# Nanobody replacements against phosphoribosyl-AMP cyclohydrolase

The target, phosphoribosyl-AMP cyclohydrolase: MNTEPTWMAEVVFDENGLIPAIAQDAETGQILMVAWMSREALAETAATGRAVYWSRSRQRLWRKGEESGHAQDVHELRLDCDGDVILLKVHQNGGIACHTGRASCFYRRLEGTASQAEWITIDPVLKDPELIYK

The starting nanobody and first baseline, numbered sequentially along the chain: QVQLQESGGGLVQSGGSLRLSCAASRNTDRIIAAGWYRQAPGNQRELVASITSEGRTKYVDSVKGRFTISRDIAENTVYLQMNSLNPEDTAVYYCKGFVDADGIYRFYWGKGTQVTVSS

Computed backbone of the complex, before any changes:
């Protein structure tokens, strides 16, 4: 008898056992960050209702904000049309999703003249990163 | 729409026990998985225990061996049995459920129940 929930079987993990995950603010629709989830991370997210990712650099589960208290409280999970991207609709406790101290990791915009374009920082640092990470 | 309600909180002496319950207001709102959280004044809401749809449990170190999370599928209820309580366990306890409401799965917080442990 298969004890894994049937919805998990529709999720397509890549060859490394990972799936990209997008965190979106559930109230405003702002895209906050992109990270990766293992099957275990997704299962723990479903059990706890807090976002759990897989850190590729540290090769371990990453319970975002657990130490700082700025966890992402998940409201809803969605799956993209090919089954290979997860969307997490979340409340970002503390309002800071990015390690730079910004609300979102998507804080640079392409701007420039016809001859040269650059990625320009357009969002402010809202909280000193040293105060977020211990 | 979906509403979760905790019950079973109250005042208890140190060393005592309490059993918390979490249920949906409508029995058709099926609790698939759940976590118990607690929040003391001035502190952030912290995970205490979780249970998956398959029944696997996890606990934070501070409650291991004293607290037991369980789920009664037939009663559509999640429990937290709290034994050997001490004053540091005083907090508002919340359940957070992964709920199947008419085939739509979402997460919902309960409204909380106060647990106070006197010395």
């Amino acid at each position: 008898m298969n004890t894994e929930p049937t919805w998990m079987a529709e999720v397509v993990f890549d060859e490394n056992g990972l799936i990209p995950a997008i965190a979106q603010d559930a109230e405003t629709g702002q895209i906050l960050m992109v990270a990766w989830m293992s099957r275990e991370a997704l299962a723990e997210t479903a059990a706890t209702g807090r976002a759990v990712y897989w850190s590729r650099s540290r090769q371990r589960l990453w319970r975002k904000g657990e130490e700082s208290g700025h966890a992402q409280d998940v409201h809803e999970l969605r799956l993209d049309c090919d089954g290979d991207v997860i969307l997490l609709k979340v409340h970002q406790n503390g309002g800071i999703a990015c390690h730079t101290g910004r609300a979102s990791c998507f804080y640079r915009r392409l701007e420039g003249t016809a001859s040269q374009a650059e990625w320009i920082t357009i969002d402010p640092v809202l909280k000193d990163p040293e105060l977020i990470y211990k | 729409q979906v509403q979760l309600q905790e019950s079973g909180g109250g005042l208890v002496q140190s060393g005592g026990s309490l059993r918390l319950s979490c249920a949906a207001s409508r029995n058709t709102d099926r609790i698939i998985a759940a976590g118990w959280y607690r929040q003391a004044p001035g502190n952030q809401r912290e995970l205490v225990a979780s249970i998956t749809s398959e029944g696997r449990t996890k606990y934070v170190d501070s409650v291991k061996g004293r607290f037991t999370i369980s789920r009664d599928i037939a009663e559509n209820t999640v429990y937290l049995q709290m034994n050997s309580l001490n004053p540091e366990d005083t907090a508002v306890y919340y359940c957070k459920g992964f709920v199947d409401a008419d085939g739509i799965y979402r997460f919902y917080w309960g409204k909380g129940t106060q647990v106070t442990v006197s010395s």

Nothing here is measured in an assay, and every structure and effect on binding is a model's prediction.

## Trial 1

What happens when the nanobody receives A to P at position 34 in CDR1 and E to R at position 54 in CDR2?

Prediction: The variant is predicted to bind far more weakly, so the baseline stays. Binder A34 grazes target A47, and binder E54 rests against target T3 and P5, but the variant has no reliable docking position. Proline may distort the backbone, while arginine reverses a charge. Either could be responsible.

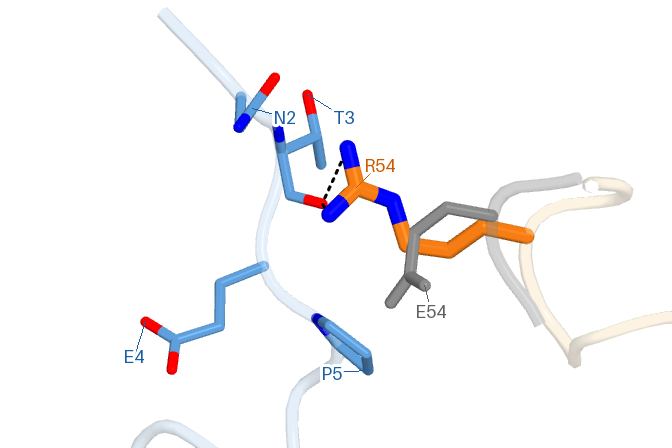
E to R at position 54 near target N2, T3, E4 and P5, with the old side chain gray, the new one orange and target residues blue. These views use one predicted model apiece and draw its polar contacts as dashes; the description keeps to bonds found in a majority of the models.

## Trial 2

How does F to A at position 98 in CDR3 affect binding?

Prediction: This replacement is predicted to weaken binding and is dropped. The phenylalanine lies against target W7, A46 and L77, whereas alanine only brushes A46. Binder G35 also loses its backbone hydrogen bond with target A47. New contacts, including a salt bridge from binder K96 to target D73, apparently cannot make up for the lost nonpolar surface.

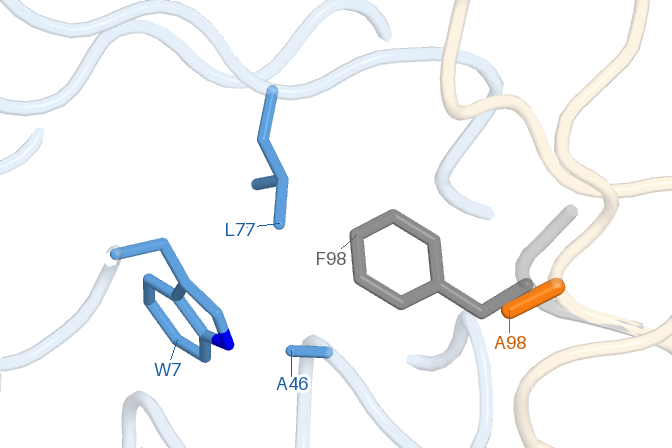
F to A at position 98, with target W7, A46 and L77.

## Trial 3

What does S to L at position 50 in CDR2 do?

Prediction: The nanobody is predicted to bind much worse, and serine is retained. Binder S50 sits against A47 in a target helix, and with leucine the complex cannot be modelled with confidence. There is probably too little room here for a larger, branched side chain.

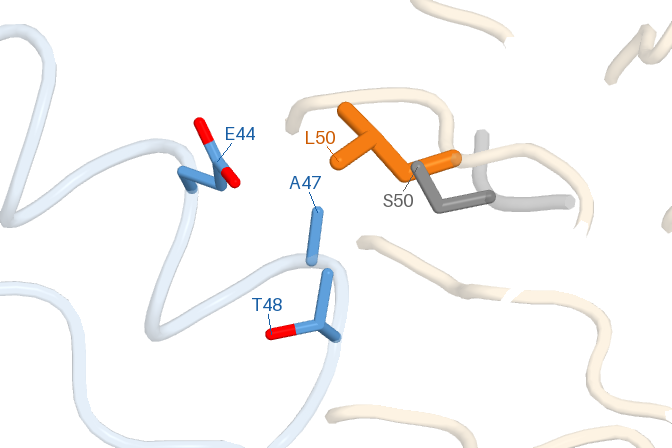
S to L at position 50, with target E44, A47 and T48.

## Trial 4

How does the design fare with T to S at position 52 in CDR2?

Prediction: It is predicted to bind more tightly, and S52 enters the baseline. The replacement removes a methyl group, yet both residues only skim target A47. Elsewhere, binder F107 loses its contact with target T45. These contacts do not explain the gain.

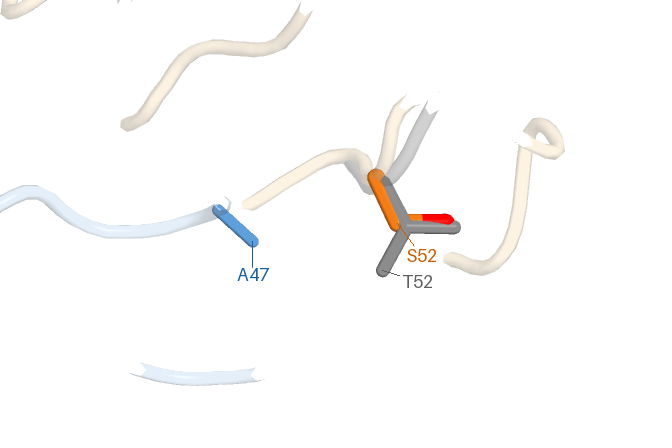
T to S at position 52, with target A47.

## Trial 5

What follows from R to F at position 106 in CDR3?

Prediction: The variant is predicted to bind more weakly, so arginine stays. Both side chains lie against H75 and E76 on a target strand, but only arginine forms a salt bridge with E76. Losing that charge pair is the likely cost, even though binder F98 gains contact with target W7.

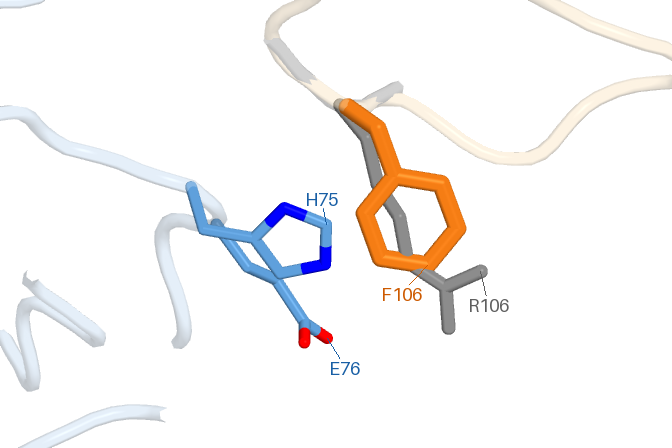
R to F at position 106, with target H75 and E76.

## Trial 6

What is the effect of S to G at position 52?

Prediction: Binding is predicted to stay about the same, and the baseline keeps S52. Glycine, like serine, makes only glancing contact with target A47. This suggests that the serine hydroxyl contributes little to the interface.

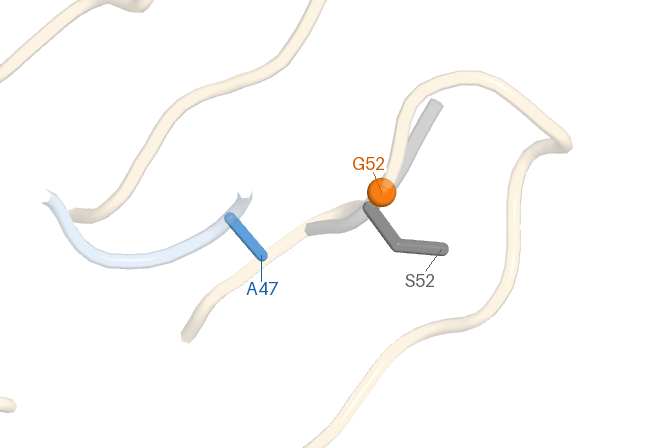
S to G at position 52, with target A47.

## Trial 7

What happens with I to L at position 51 in CDR2 and F to Y at position 107 in CDR3?

Prediction: Together they are predicted to weaken binding greatly, and neither is kept. Binder I51 hardly reaches target A47. Binder F107, however, nestles among target A46, G49, V74, H75 and L77, with a backbone hydrogen bond to H75. The variant has no dependable pose. Tyrosine's hydroxyl may fit poorly in this largely nonpolar site, though the leucine could also contribute.

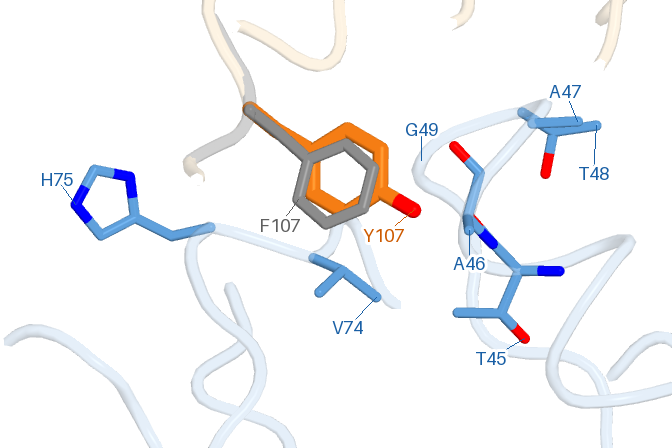
F to Y at position 107, overlaid on the baseline's pose, with target T45, A46, A47, T48, G49, V74 and H75.

## Trial 8

How does A to D at position 33 in CDR1 change binding?

Prediction: The design is predicted to bind far worse, leaving the baseline unchanged. Alanine lightly touches target A46 and A47, while aspartate presses against both. Those alanines offer no charged partner, so the carboxylate probably gives up water without compensation. More contact helps only when the chemistry matches.

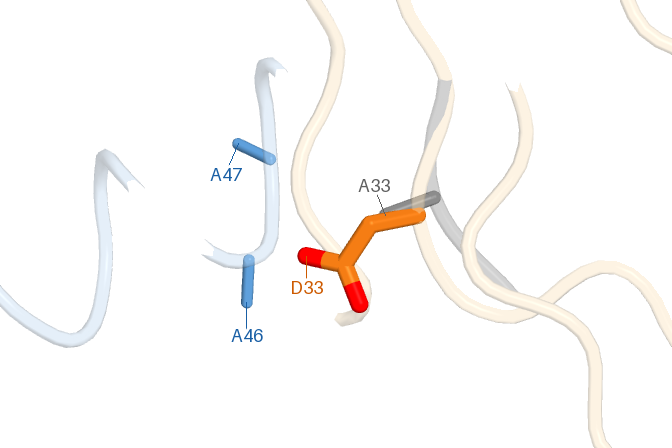
A to D at position 33, with target A46 and A47.

## Trial 9

What comes of R to Q at position 106 together with F to L at position 107?

Prediction: This pair is predicted to bind much more weakly and is discarded. No credible docking arrangement remains. Glutamine lacks the charge that pairs binder R106 with target E76, and leucine lacks the flat ring that binder F107 sets between target A46 and V74. Both losses could matter, but their shares cannot be separated.

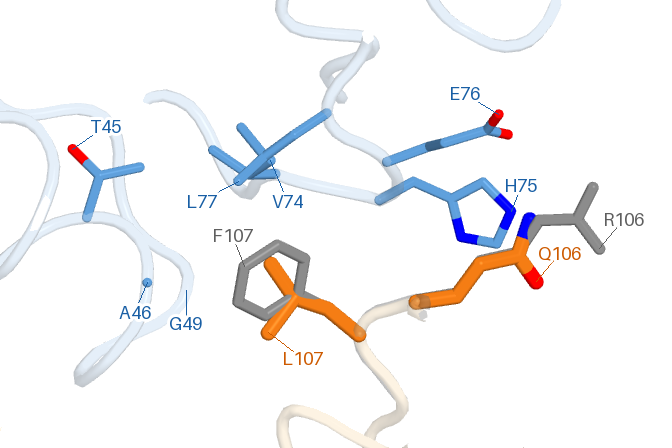
R to Q at position 106 and F to L at position 107, overlaid on the baseline's pose, with target T45, A46, G49 and V74 through L77.

## Trial 10

How does the nanobody respond to E to D at position 54 and A to V at position 101 in CDR3?

Prediction: It is predicted to bind worse, so both replacements are dropped. Binder E54 rests on target P5, whereas aspartate has no lasting contact. Neither residue at position 101 steadily touches the target. Aspartate may simply be too short, although valine could affect the shape of CDR3.

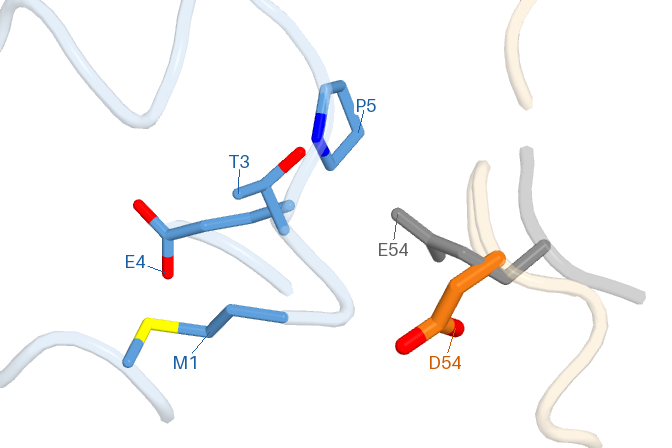
E to D at position 54, with target M1, T3, E4 and P5.

## Trial 11

What results from K to N at position 58 in CDR2 and F to M at position 98?

Prediction: The combination is predicted to strengthen binding, and the baseline now carries S52, N58 and M98. Binder K58 forms a salt bridge with target E44 but also lies near the positively charged target R63. Asparagine engages neither. Methionine touches target A46 more lightly than phenylalanine does. Meanwhile, binder F107 gains further hydrogen bonding to target H75, and binder S50 eases away from target A47. Relief of charge repulsion or a better-seated CDR3 may help, but neither replacement can be credited alone.

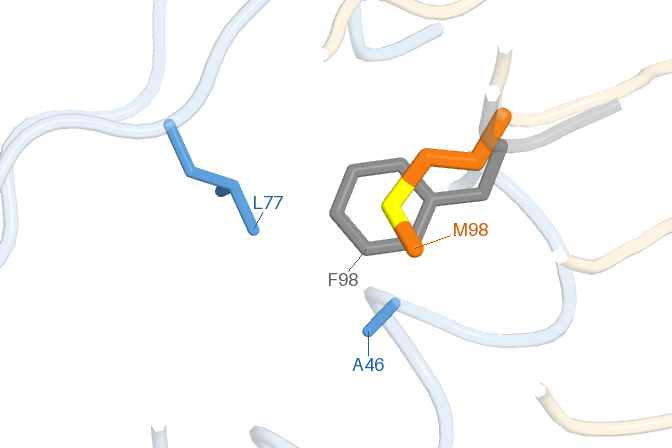
F to M at position 98, with target A46 and L77.

## Trial 12

What do E to D at position 54 and F to T at position 107 do together?

Prediction: The variant is predicted to bind far more weakly and is set aside. In the baseline, binder E54 lies against target E4 and P5, and binder F107 occupies the site beside target V74. The variant's placement is uncertain. Small, polar threonine would probably leave that site underfilled, and the shorter aspartate may add to the loss.

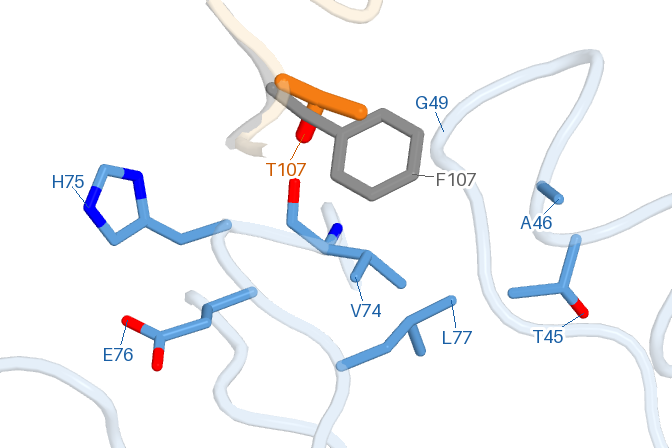
F to T at position 107, overlaid on the baseline's pose, with target T45, A46, G49 and V74 through L77.

## Trial 13

How does CDR3 take Y to D at position 105 and R to Y at position 106?

Prediction: These replacements are predicted to weaken binding sharply, and the baseline stands. Binder Y105 brushes target E76 while binder R106 pairs with its charge, but the variant yields no trustworthy pose. Removing a positive charge and adding a negative one beside E76 may turn attraction into repulsion.

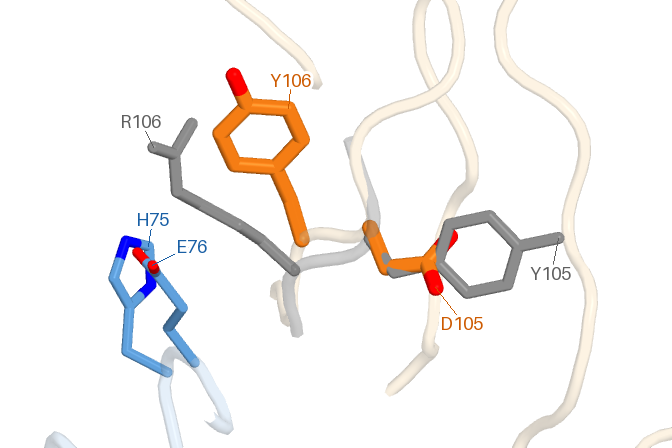
Y to D at position 105 and R to Y at position 106, overlaid on the baseline's pose, with target H75 and E76.

## Trial 14

What happens with S to T at position 50?

Prediction: The nanobody is predicted to bind much worse, so S50 remains. Serine lightly touches target A47 and T48, whereas threonine bears against T48. Together with the leucine result, this suggests a tight space where even an added methyl group crowds the target helix.

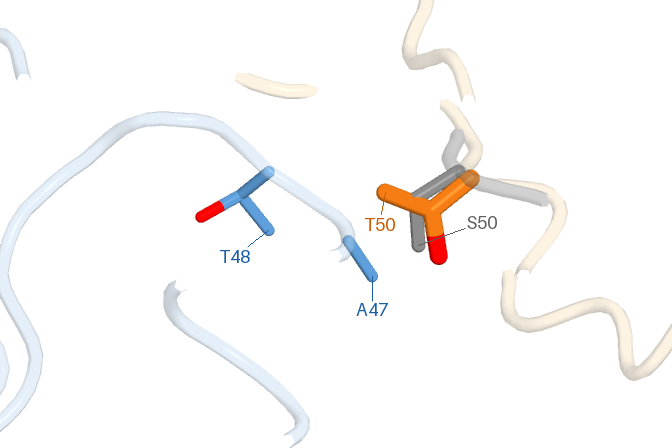
S to T at position 50, with target A47 and T48.

## Trial 15

What follows from G to V at position 35 in CDR1 and R to I at position 106?

Prediction: The design is predicted to bind far more weakly, and neither replacement is kept. Binder G35 sits just beside target A47, and binder R106 pairs with target E76. The variant docks differently, with V35 on target P124 and I106 making no steady contact. Crowding by valine, loss of the salt bridge, or both may disfavor the original pose.

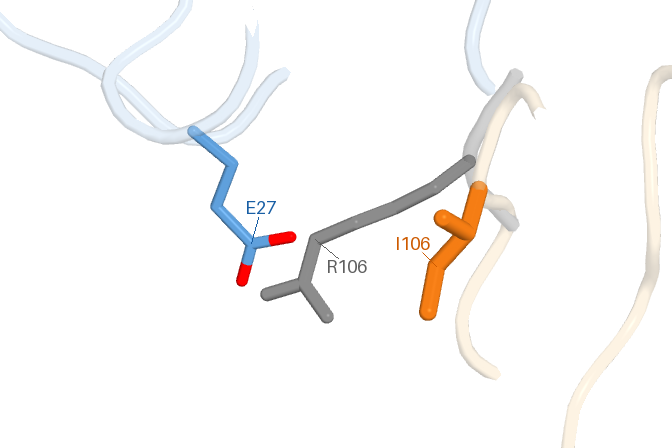
R to I at position 106, with the baseline overlaid on the variant's pose and target E27 drawn.

## Trial 16

What is the effect of R to K at position 56 in CDR2 with F to Y at position 107?

Prediction: The pair is predicted to bind far worse and is dropped. Binder R56 hydrogen-bonds to target T3, and binder F107 lies against the target's helix and strand, but the variant finds no convincing pose. Lysine keeps the charge while changing the hydrogen-bonding geometry. Tyrosine is shared with trial 7, which casts suspicion on its hydroxyl without isolating it.

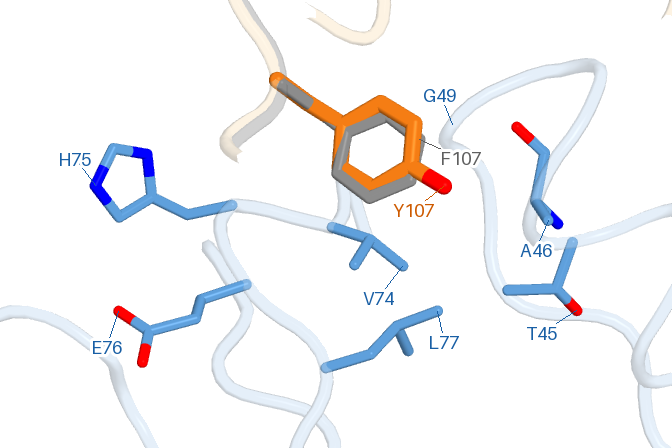
F to Y at position 107, overlaid on the baseline's pose, with target T45, A46, G49 and V74 through L77.

## Trial 17

How does the design fare with M to S at position 98 and Y to M at position 105?

Prediction: It is predicted to bind much more weakly, so the baseline is retained. Binder M98 only grazes target A46, and binder Y105 only grazes target E76, yet the variant cannot be placed reliably. Such light contacts do not explain the loss. As with alanine in trial 2, a small residue at position 98 may provide too little nonpolar bulk.

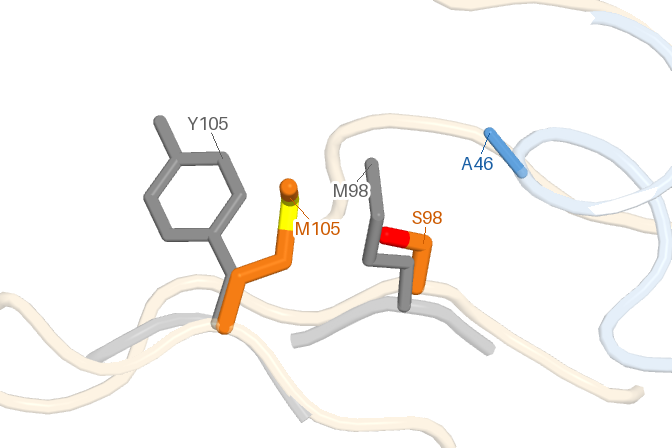
M to S at position 98 and Y to M at position 105, with target A46.

## Trial 18

What happens with E to D at position 54 and N to D at position 58?

Prediction: This combination is predicted to weaken binding greatly and is not adopted. In the baseline, binder E54 meets target E4 and P5, and binder N58 has no steady partner. The variant docks elsewhere, with D54 against target K127, D128 and L131, forming a salt bridge to K127, and D58 brushing target V125. In the original pose, D58 might be repelled by target E44, although the shortening at position 54 may also matter.

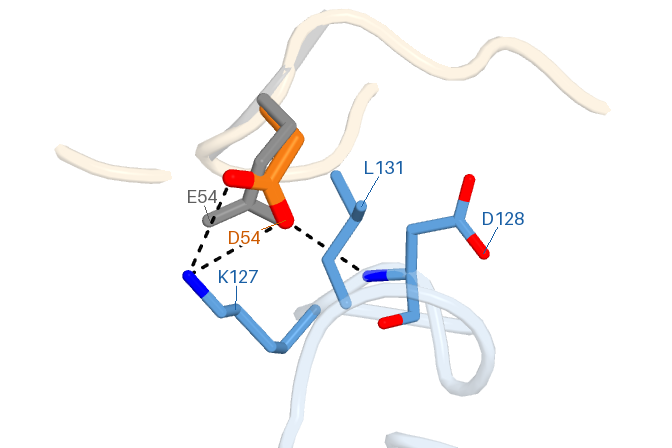
E to D at position 54, with the baseline overlaid on the variant's pose and target K127, D128 and L131 drawn.

## The best design

The best design comes from trial 11. It carries T to S at position 52, K to N at position 58 and F to M at position 98. It is predicted to bind more tightly than the starting nanobody, with a confidently modelled interface.

Its sequence: QVQLQESGGGLVQSGGSLRLSCAASRNTDRIIAAGWYRQAPGNQRELVASISSEGRTNYVDSVKGRFTISRDIAENTVYLQMNSLNPEDTAVYYCKGMVDADGIYRFYWGKGTQVTVSS

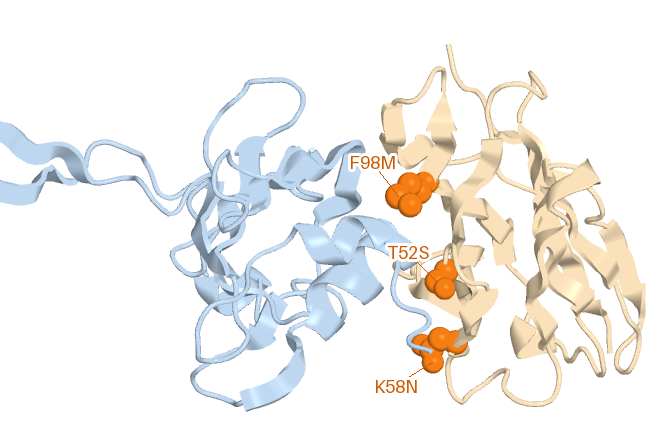
The whole final complex, with the target pale blue, the binder pale orange and side chains that differ from the start as orange spheres.

## What this target wants from a binder

The predictions favor a CDR3 that spans the target helix around A46 and the strand from D73 to L77. They favor phenylalanine at binder position 107 for the largely nonpolar site between them, although its alternatives appear only in paired replacements. Arginine suits position 106 opposite target E76, and a sizeable nonpolar residue suits position 98. Binder K96 hydrogen-bonds to the backbone of target G49 and V74.

The framework, never varied here, also carries the modelled interface. Binder Y37, Q44, R45 and L47 meet target T48, R50, S68 and G69, while binder W109 rests on target D73. In CDR2, E54 and R56 reach the target's N-terminal loop.

Near target A47 and T48, the predictions favor small binder residues: alanine at 33, serine at 50, serine or glycine at 52 and, less certainly, glycine at 35. Neutral asparagine is compatible with position 58. The changes to avoid are added bulk against the target helix, a negative charge against its alanines, and loss of the positive charge facing target E76.